The target was a pentapeptide repeat-containing protein from Tenacibulum lutimaris, and the site lay near its C-terminus, where a strand and its flanking loops neighbour a short helix. The binder was a 125-residue nanobody.

Target sequence: YTFVANFEDFVIFKDCTFEQKAMFKYSDFEKNTDFSGSKFKGDSTFKYAKFNRGISFKNTLFEEPSTFKYANFKRYVSFENSVFNESAIFKYTDFKDGVSFRNVKFEEDLNIKYTKVSGEFDITGMEVAFDIDSKYTKINGKSFNKHLLKK

Starting nanobody: QVQLVESGGGSVQAGGSLRLSCVASGDTSRIKILGWFRQAPGKEREGVAALFLFIDGTYYADSVKGRFTVSLDNAKNTVYLQMNSLKPEDTALYYCAAAVRVIVLPGGRFSYSYWGQGTQVTVSA

All structures and outcomes here were computed, not measured. Residues are numbered sequentially along each chain, without an antibody scheme.

At the start, the CDR3 backbone at Val102 and Val104 paired with the target strand, while the nanobody's Arg101 formed salt bridges with target Glu107 and Glu127. CDR2 lay against the helix, and CDR1 reached target Phe130.

## Step 1: Phe54Leu

The model's output for Phe54Leu in CDR2 was severely impaired binding. The phenyl ring had rested against target Ile132 and Leu148, and the variant could not be placed reliably. Leucine is also hydrophobic, so the ring's size or flat shape probably mattered.

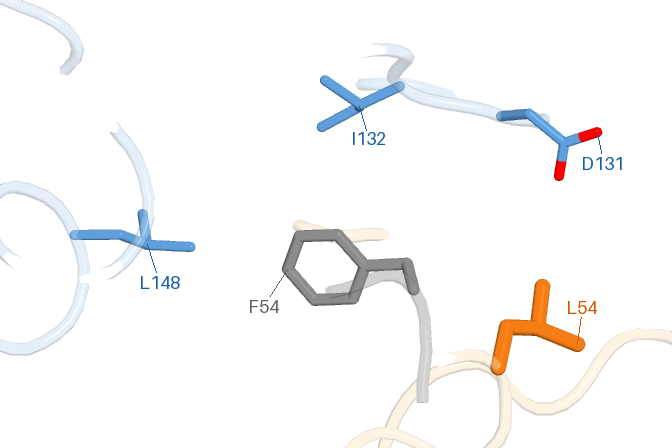
Phe54Leu laid onto the earlier pose, with the old side chain gray, the new one orange, and target Asp131, Ile132 and Leu148 blue. These views use one predicted model apiece and draw its polar contacts as dashes; some don't hold up in repeat predictions, and the text doesn't count them.

## Step 2: Ile55Gly

The predicted binding call for Ile55Gly in CDR2 was a gain, making it the current lead. Isoleucine had contacted target Phe144 and Asn145; glycine only grazed Ser134 and Asn145. However, the nanobody's Phe54 took over the Phe144 packing and the backbone hydrogen bond to Asn145, and its Lys32 gained a salt bridge with target Asp131. Glycine may have let the loop settle differently.

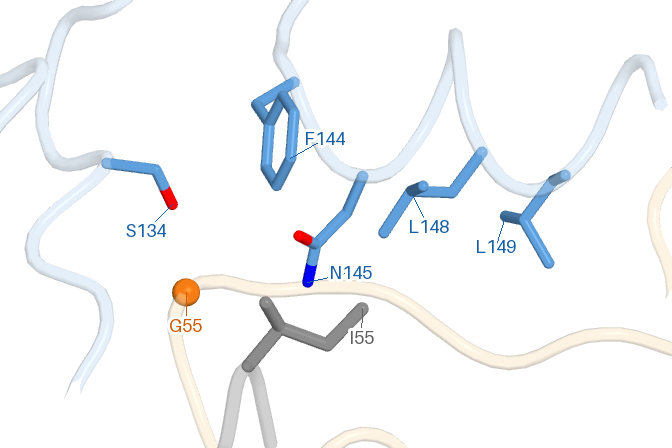
Ile55Gly beside target Ser134, Phe144 and Asn145.

## Step 3: Phe110Ile

Phe110Ile in CDR3 did essentially nothing to predicted binding and was not kept. Either side chain lay against target Leu148. Elsewhere, the nanobody's Phe54 and Val102 gained packing while Pro106 left target Thr124, perhaps an even trade.

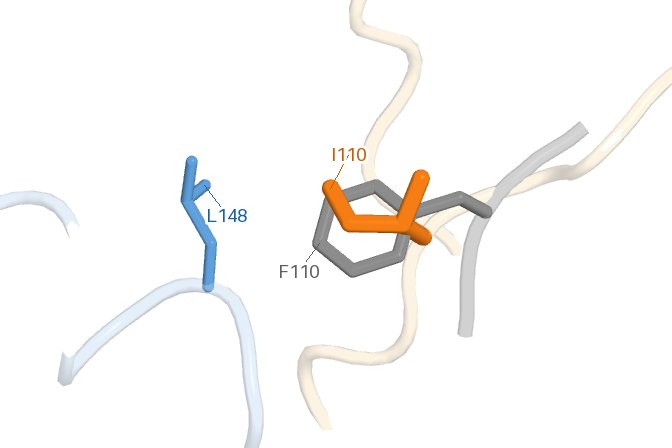
Phe110Ile beside target Leu148.

## Step 4: Phe52Arg, Gly107Tyr and Gly108Ile

Were the binder to take on Phe52Arg, Gly107Tyr and Gly108Ile, the expected result would be a large loss of binding. In CDR2, Phe52 had covered target Leu148 and Leu149, while the CDR3 glycines skimmed Lys151 and Leu148. No dependable pose emerged. A charge against leucines or crowding in CDR3 could each be responsible.

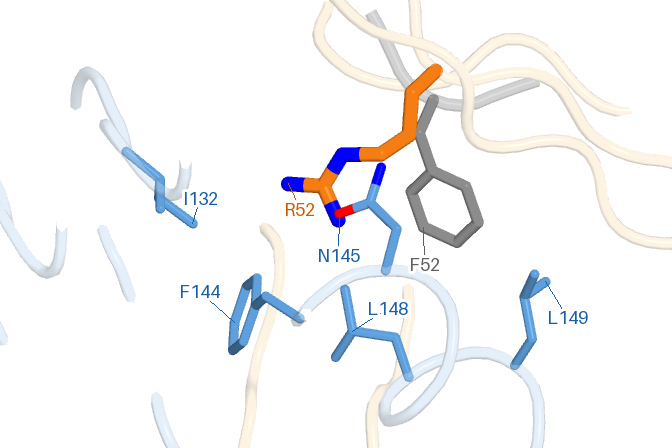
Phe52Arg laid onto the earlier pose, near target Phe144, Leu148 and Leu149.

## Step 5: Phe54Asp

In sum, Phe54Asp was a major predicted setback. The ring had engaged target Ile132, Phe144 and Leu148, whereas aspartate found no lasting partner and the nanobody shifted. As with leucine, losing the broad aromatic surface seemed costly, and a carboxylate is poorly suited to a greasy patch.

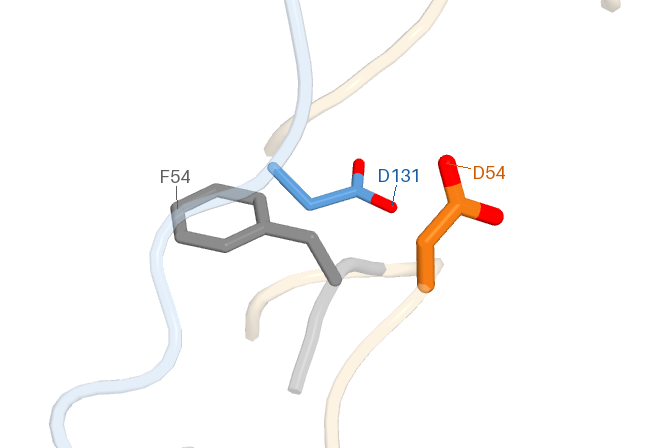
Phe54Asp near target Asp131, with the old binder laid onto the new pose.

## Step 6: Tyr59Ile

For Tyr59Ile in CDR2, the model returned greatly impaired binding. Tyrosine had leaned on target Leu149, and the variant's placement was uncertain. The shorter, branched isoleucine may have failed to reach the helix or to support the loop.

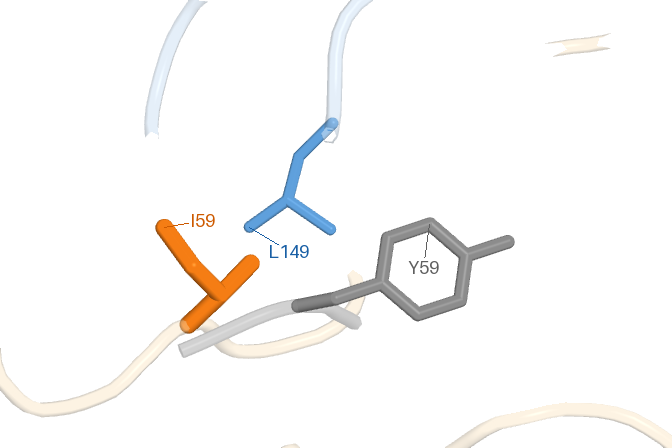
Tyr59Ile beside target Leu149.

## Step 7: Val102Thr

The computed call for Val102Thr in CDR3 was a loss. Threonine preserved the backbone hydrogen bond with target Val128 and the packing against Ile132, but the nanobody's Phe54 lost its contact with target Phe144 and its bond to Asn145. The two side chains are similar in shape, suggesting that a hydroxyl was unwelcome in this nonpolar spot.

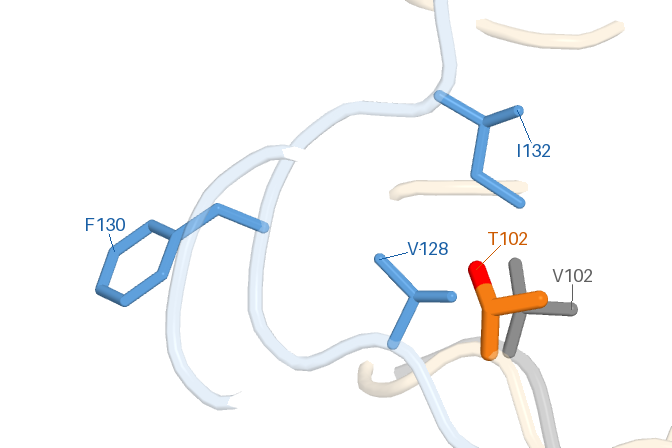
Val102Thr among target Val128, Phe130 and Ile132.

## Step 8: Gly55Tyr, Arg101Asn and Phe110Tyr

Relative to the current lead, Gly55Tyr, Arg101Asn and Phe110Tyr together sharply reduced predicted binding. No credible complex resulted. Asparagine cannot reproduce arginine's salt bridges to target Glu107 and Glu127, but the tyrosines also added bulk near target Asn145 and a hydroxyl near Leu148, so the cause remained unresolved.

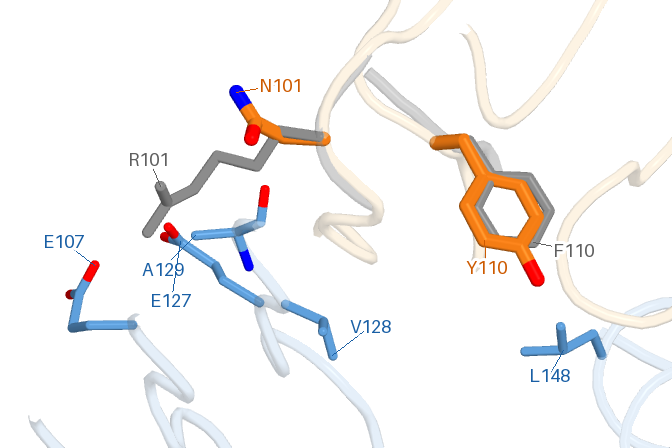
Arg101Asn and Phe110Tyr laid onto the earlier pose, with target Glu107, Glu127 and Leu148.

## Step 9: Val102Leu

With Val102Leu, the expected result was a large improvement in binding, and this became the current lead, retaining Gly55. Leucine kept the backbone bond to target Val128 and the contact with Ile132, and now packed against Val128 too. Its extra reach plausibly filled space that valine left empty. The nanobody's Lys32 also exchanged its salt bridge for hydrogen bonds to the backbone of target Ala129 and Phe130.

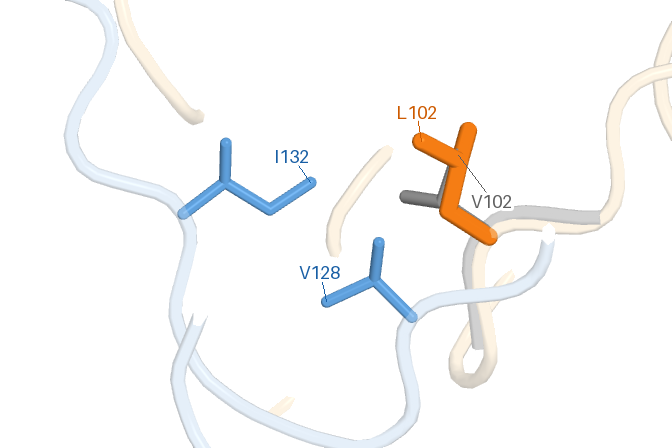
Val102Leu beside target Val128 and Ile132.

## Step 10: Gly57Asp

Gly57Asp in CDR2 amounted to a neutral change in the prediction and was set aside. Where glycine had hardly reached target Asn145, aspartate packed against it and formed a hydrogen bond. The nanobody's Asp56 lost its backbone bond to that same residue, possibly cancelling the benefit.

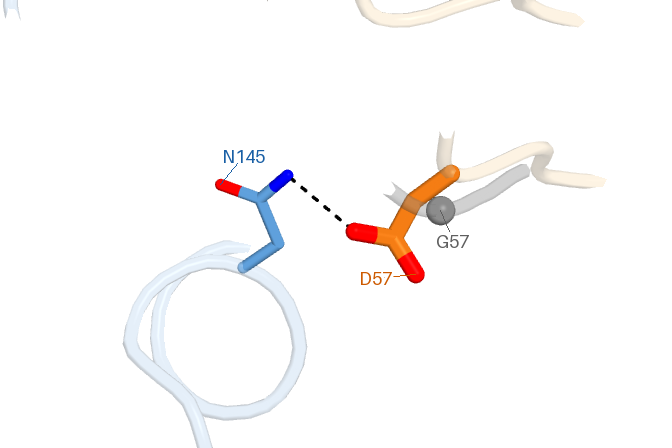
Gly57Asp beside target Asn145.

## Step 11: Gly55Ile

The model reported impaired binding for the reversion Gly55Ile. Isoleucine made fuller contact with target Asn145, but the nanobody's Phe54 and Asp56 lost their backbone bonds to it, and Phe54 left target Phe144. This largely mirrored step 2, suggesting that the side chain hindered its neighbours in this version of the loop.

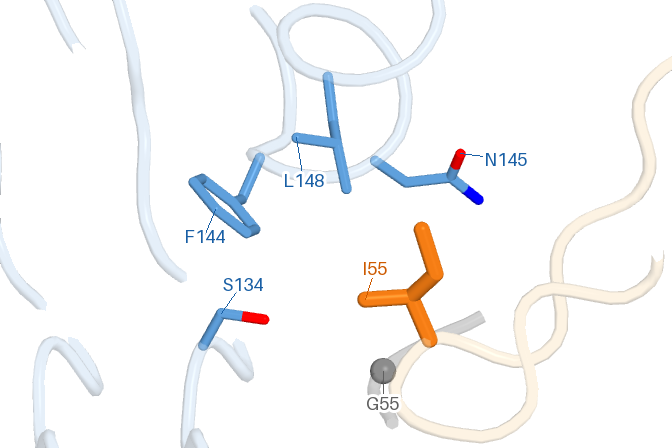
Gly55Ile near target Ser134, Phe144 and Asn145.

## Step 12: Phe52Leu, Gly55Ile and Val100Lys

The binding call for Phe52Leu, Gly55Ile and Val100Lys was a predicted loss. Phe52 had spanned target Asn145, Leu148 and Leu149; leucine reached only Leu149. In CDR3, lysine stayed as peripheral to target Ala129 as valine had been. The nanobody's Phe54 lost the same contacts as with Gly55Ile alone, so any added harm from the other substitutions was unclear.

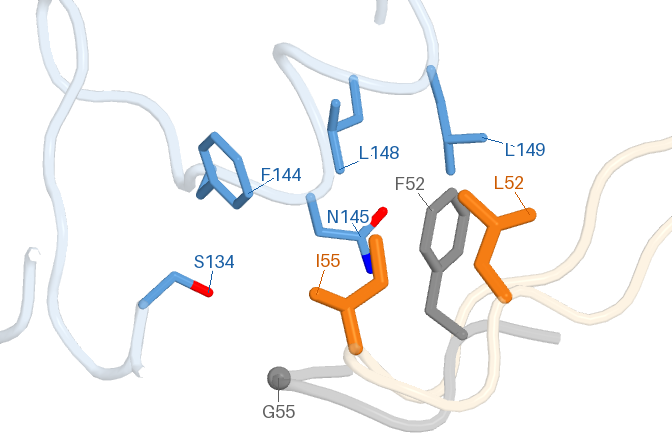
Phe52Leu and Gly55Ile with target Asn145, Leu148 and Leu149.

## Step 13: Gly55Ile, Gly57Asp and Gly108Leu

Combining Gly55Ile, Gly57Asp and Gly108Leu improved predicted binding, and all three entered the current lead alongside Leu102. Each glycine had made only glancing contact. Now Ile55 lay against target Phe144, Asn145 and Leu149, while Asp57 hydrogen-bonded to target Asn145 and formed a salt bridge with Lys151. In CDR3, Leu108 nestled among target Ile123, His147, Leu148 and Lys150.

The nanobody's Thr58 and Gly107 gained backbone bonds to the target's terminal lysines, although Phe54 and Asp56 suffered the losses seen in step 11. Since Ile55 alone had hurt and Asp57 alone had been neutral, Leu108 or cooperation among the three probably explained the gain, but Leu108 was not tested by itself.

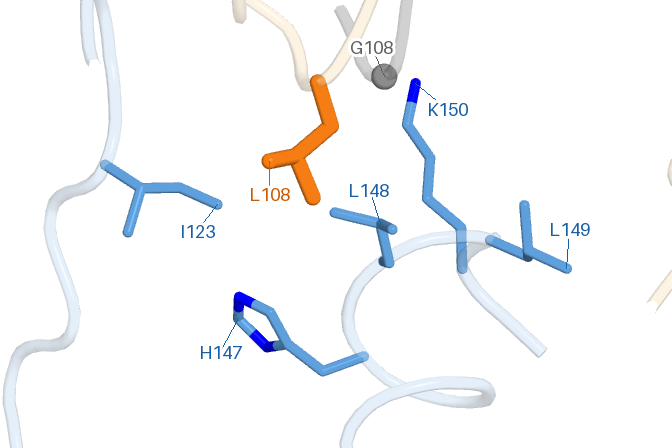
Gly108Leu among target Ile123, His147, Leu148 and Lys150.

## Step 14: Phe52Leu, Pro106Glu and Leu108Gly

Were the current lead to adopt Phe52Leu, Pro106Glu and Leu108Gly, a loss of binding would be expected. Leu52 and Glu106 preserved contact with target Leu149 and Thr124, respectively. Gly108 surrendered leucine's packing, and the backbone bonds to target Lys150 and Lys151 disappeared. That made position 108 the likeliest cause, without isolating it.

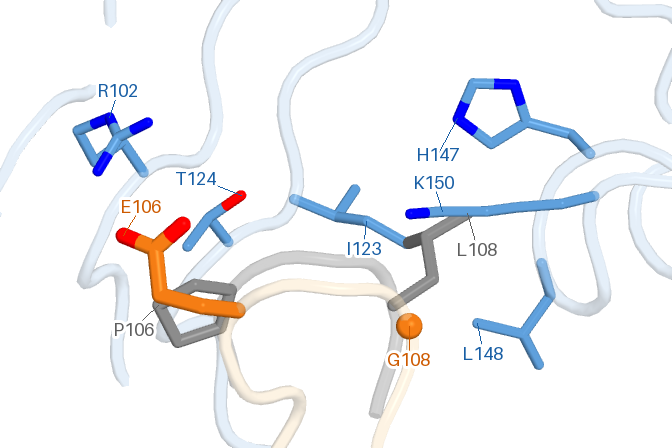
Leu108Gly and Pro106Glu with target Ile123, Thr124, Leu148 and Lys150.

## Step 15: Phe110Leu

The computed verdict on Phe110Leu was a large setback. Leucine still met target Leu148, but the nanobody's Phe54 no longer did, and its Lys32 lost the bonds to target Ala129 and Phe130, despite new packing elsewhere. Isoleucine had been tolerated here in an earlier lead, so a simple need for a ring did not fit, and the local contact left the size of the drop unexplained.

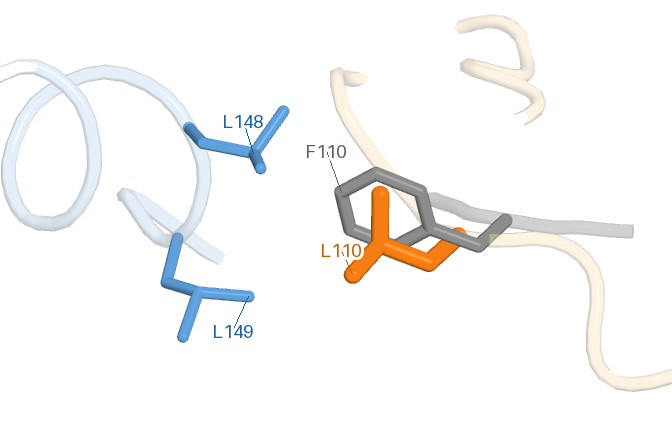
Phe110Leu beside target Leu148 and Leu149.

## Step 16: Pro106Ser

The model gave essentially unaltered binding for Pro106Ser in CDR3, and proline stayed. It had rested on target Thr124, which serine merely brushed, so that contact apparently contributed little.

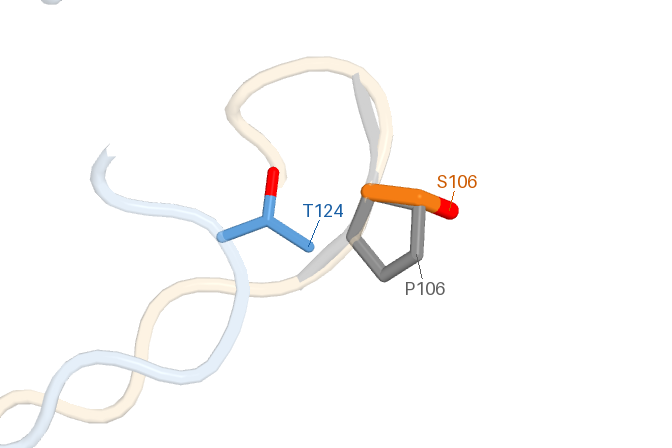
Pro106Ser beside target Thr124.

## Step 17: Leu102Met

For Leu102Met, the predicted call was a loss. Methionine retained leucine's contacts with target Val128 and Ile132, yet the nanobody's Lys32, Ile55 and Asp57 lost interactions with target Ala129, Phe144 and Asn145, respectively. A flexible, unbranched chain may have seated the binder less precisely.

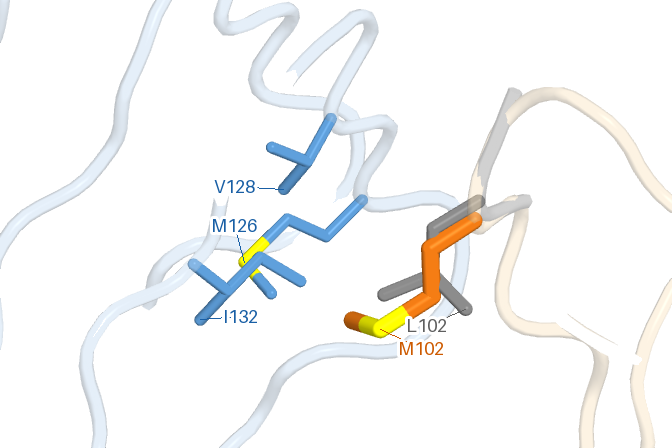
Leu102Met among target Met126, Val128 and Ile132.

## Step 18: Ile55Tyr

Ile55Tyr greatly reduced modelled binding relative to the current lead. Isoleucine had fitted against target Phe144, Asn145 and Leu149; tyrosine kept only the Asn145 packing, and the nanobody's Asp57 and Thr58 lost their links to target Lys151. The ring was probably too bulky for CDR2 to sit close to the helix.

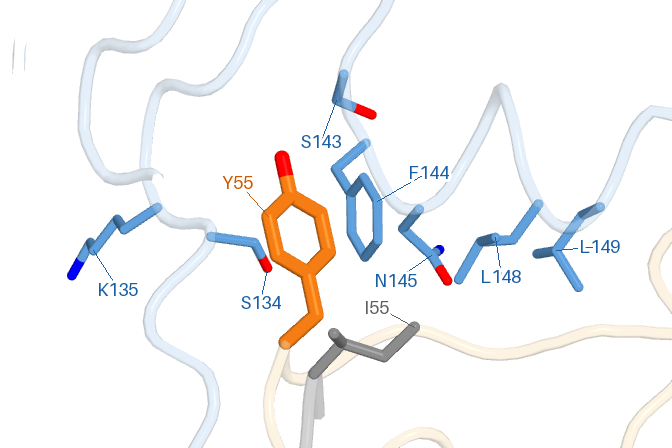
Ile55Tyr near target Phe144, Asn145 and Leu149.

## The final design and what the target favors

The best design came from step 13. It differed from the start by Gly57Asp, Val102Leu and Gly108Leu, with Ile55 restored, and had a confidently modelled interface and far better predicted binding.

Final nanobody: QVQLVESGGGSVQAGGSLRLSCVASGDTSRIKILGWFRQAPGKEREGVAALFLFIDDTYYADSVKGRFTVSLDNAKNTVYLQMNSLKPEDTALYYCAAAVRLIVLPGLRFSYSYWGQGTQVTVSA

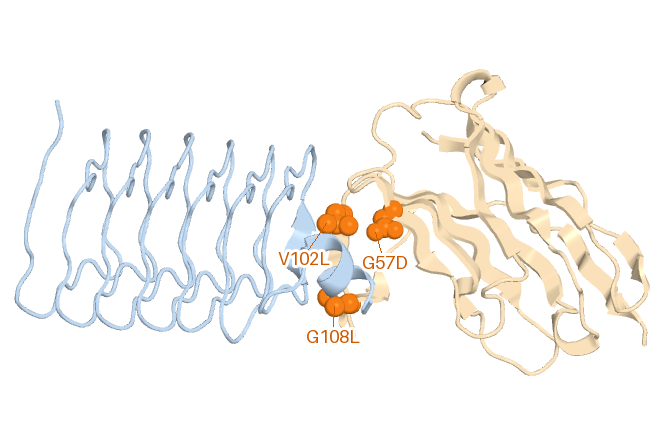
The whole final complex, with the target pale blue, the binder pale orange and side chains that differ from the start as orange spheres.

The predictions favored a binder that paired its CDR3 backbone with the target strand and covered the hydrophobic surface between strand and helix. The clearest preferences were phenylalanine at binder position 54 and leucine at 102, which outperformed valine and methionine, while polar threonine fell below valine. Tyr59 was also worth keeping, and Phe110 was the safer choice beside target Leu148.

Binder position 55 depended on context: glycine did better until Asp57 and Leu108 joined isoleucine, a combination that engaged the helix and terminal lysines. Hydrophobic Phe52 and positively charged Arg101 suited their target partners, though both were changed only alongside other residues, and position 106 tolerated serine. The predictions argued against shrinking or charging position 54, placing a large ring at 55, or bringing polarity to 102.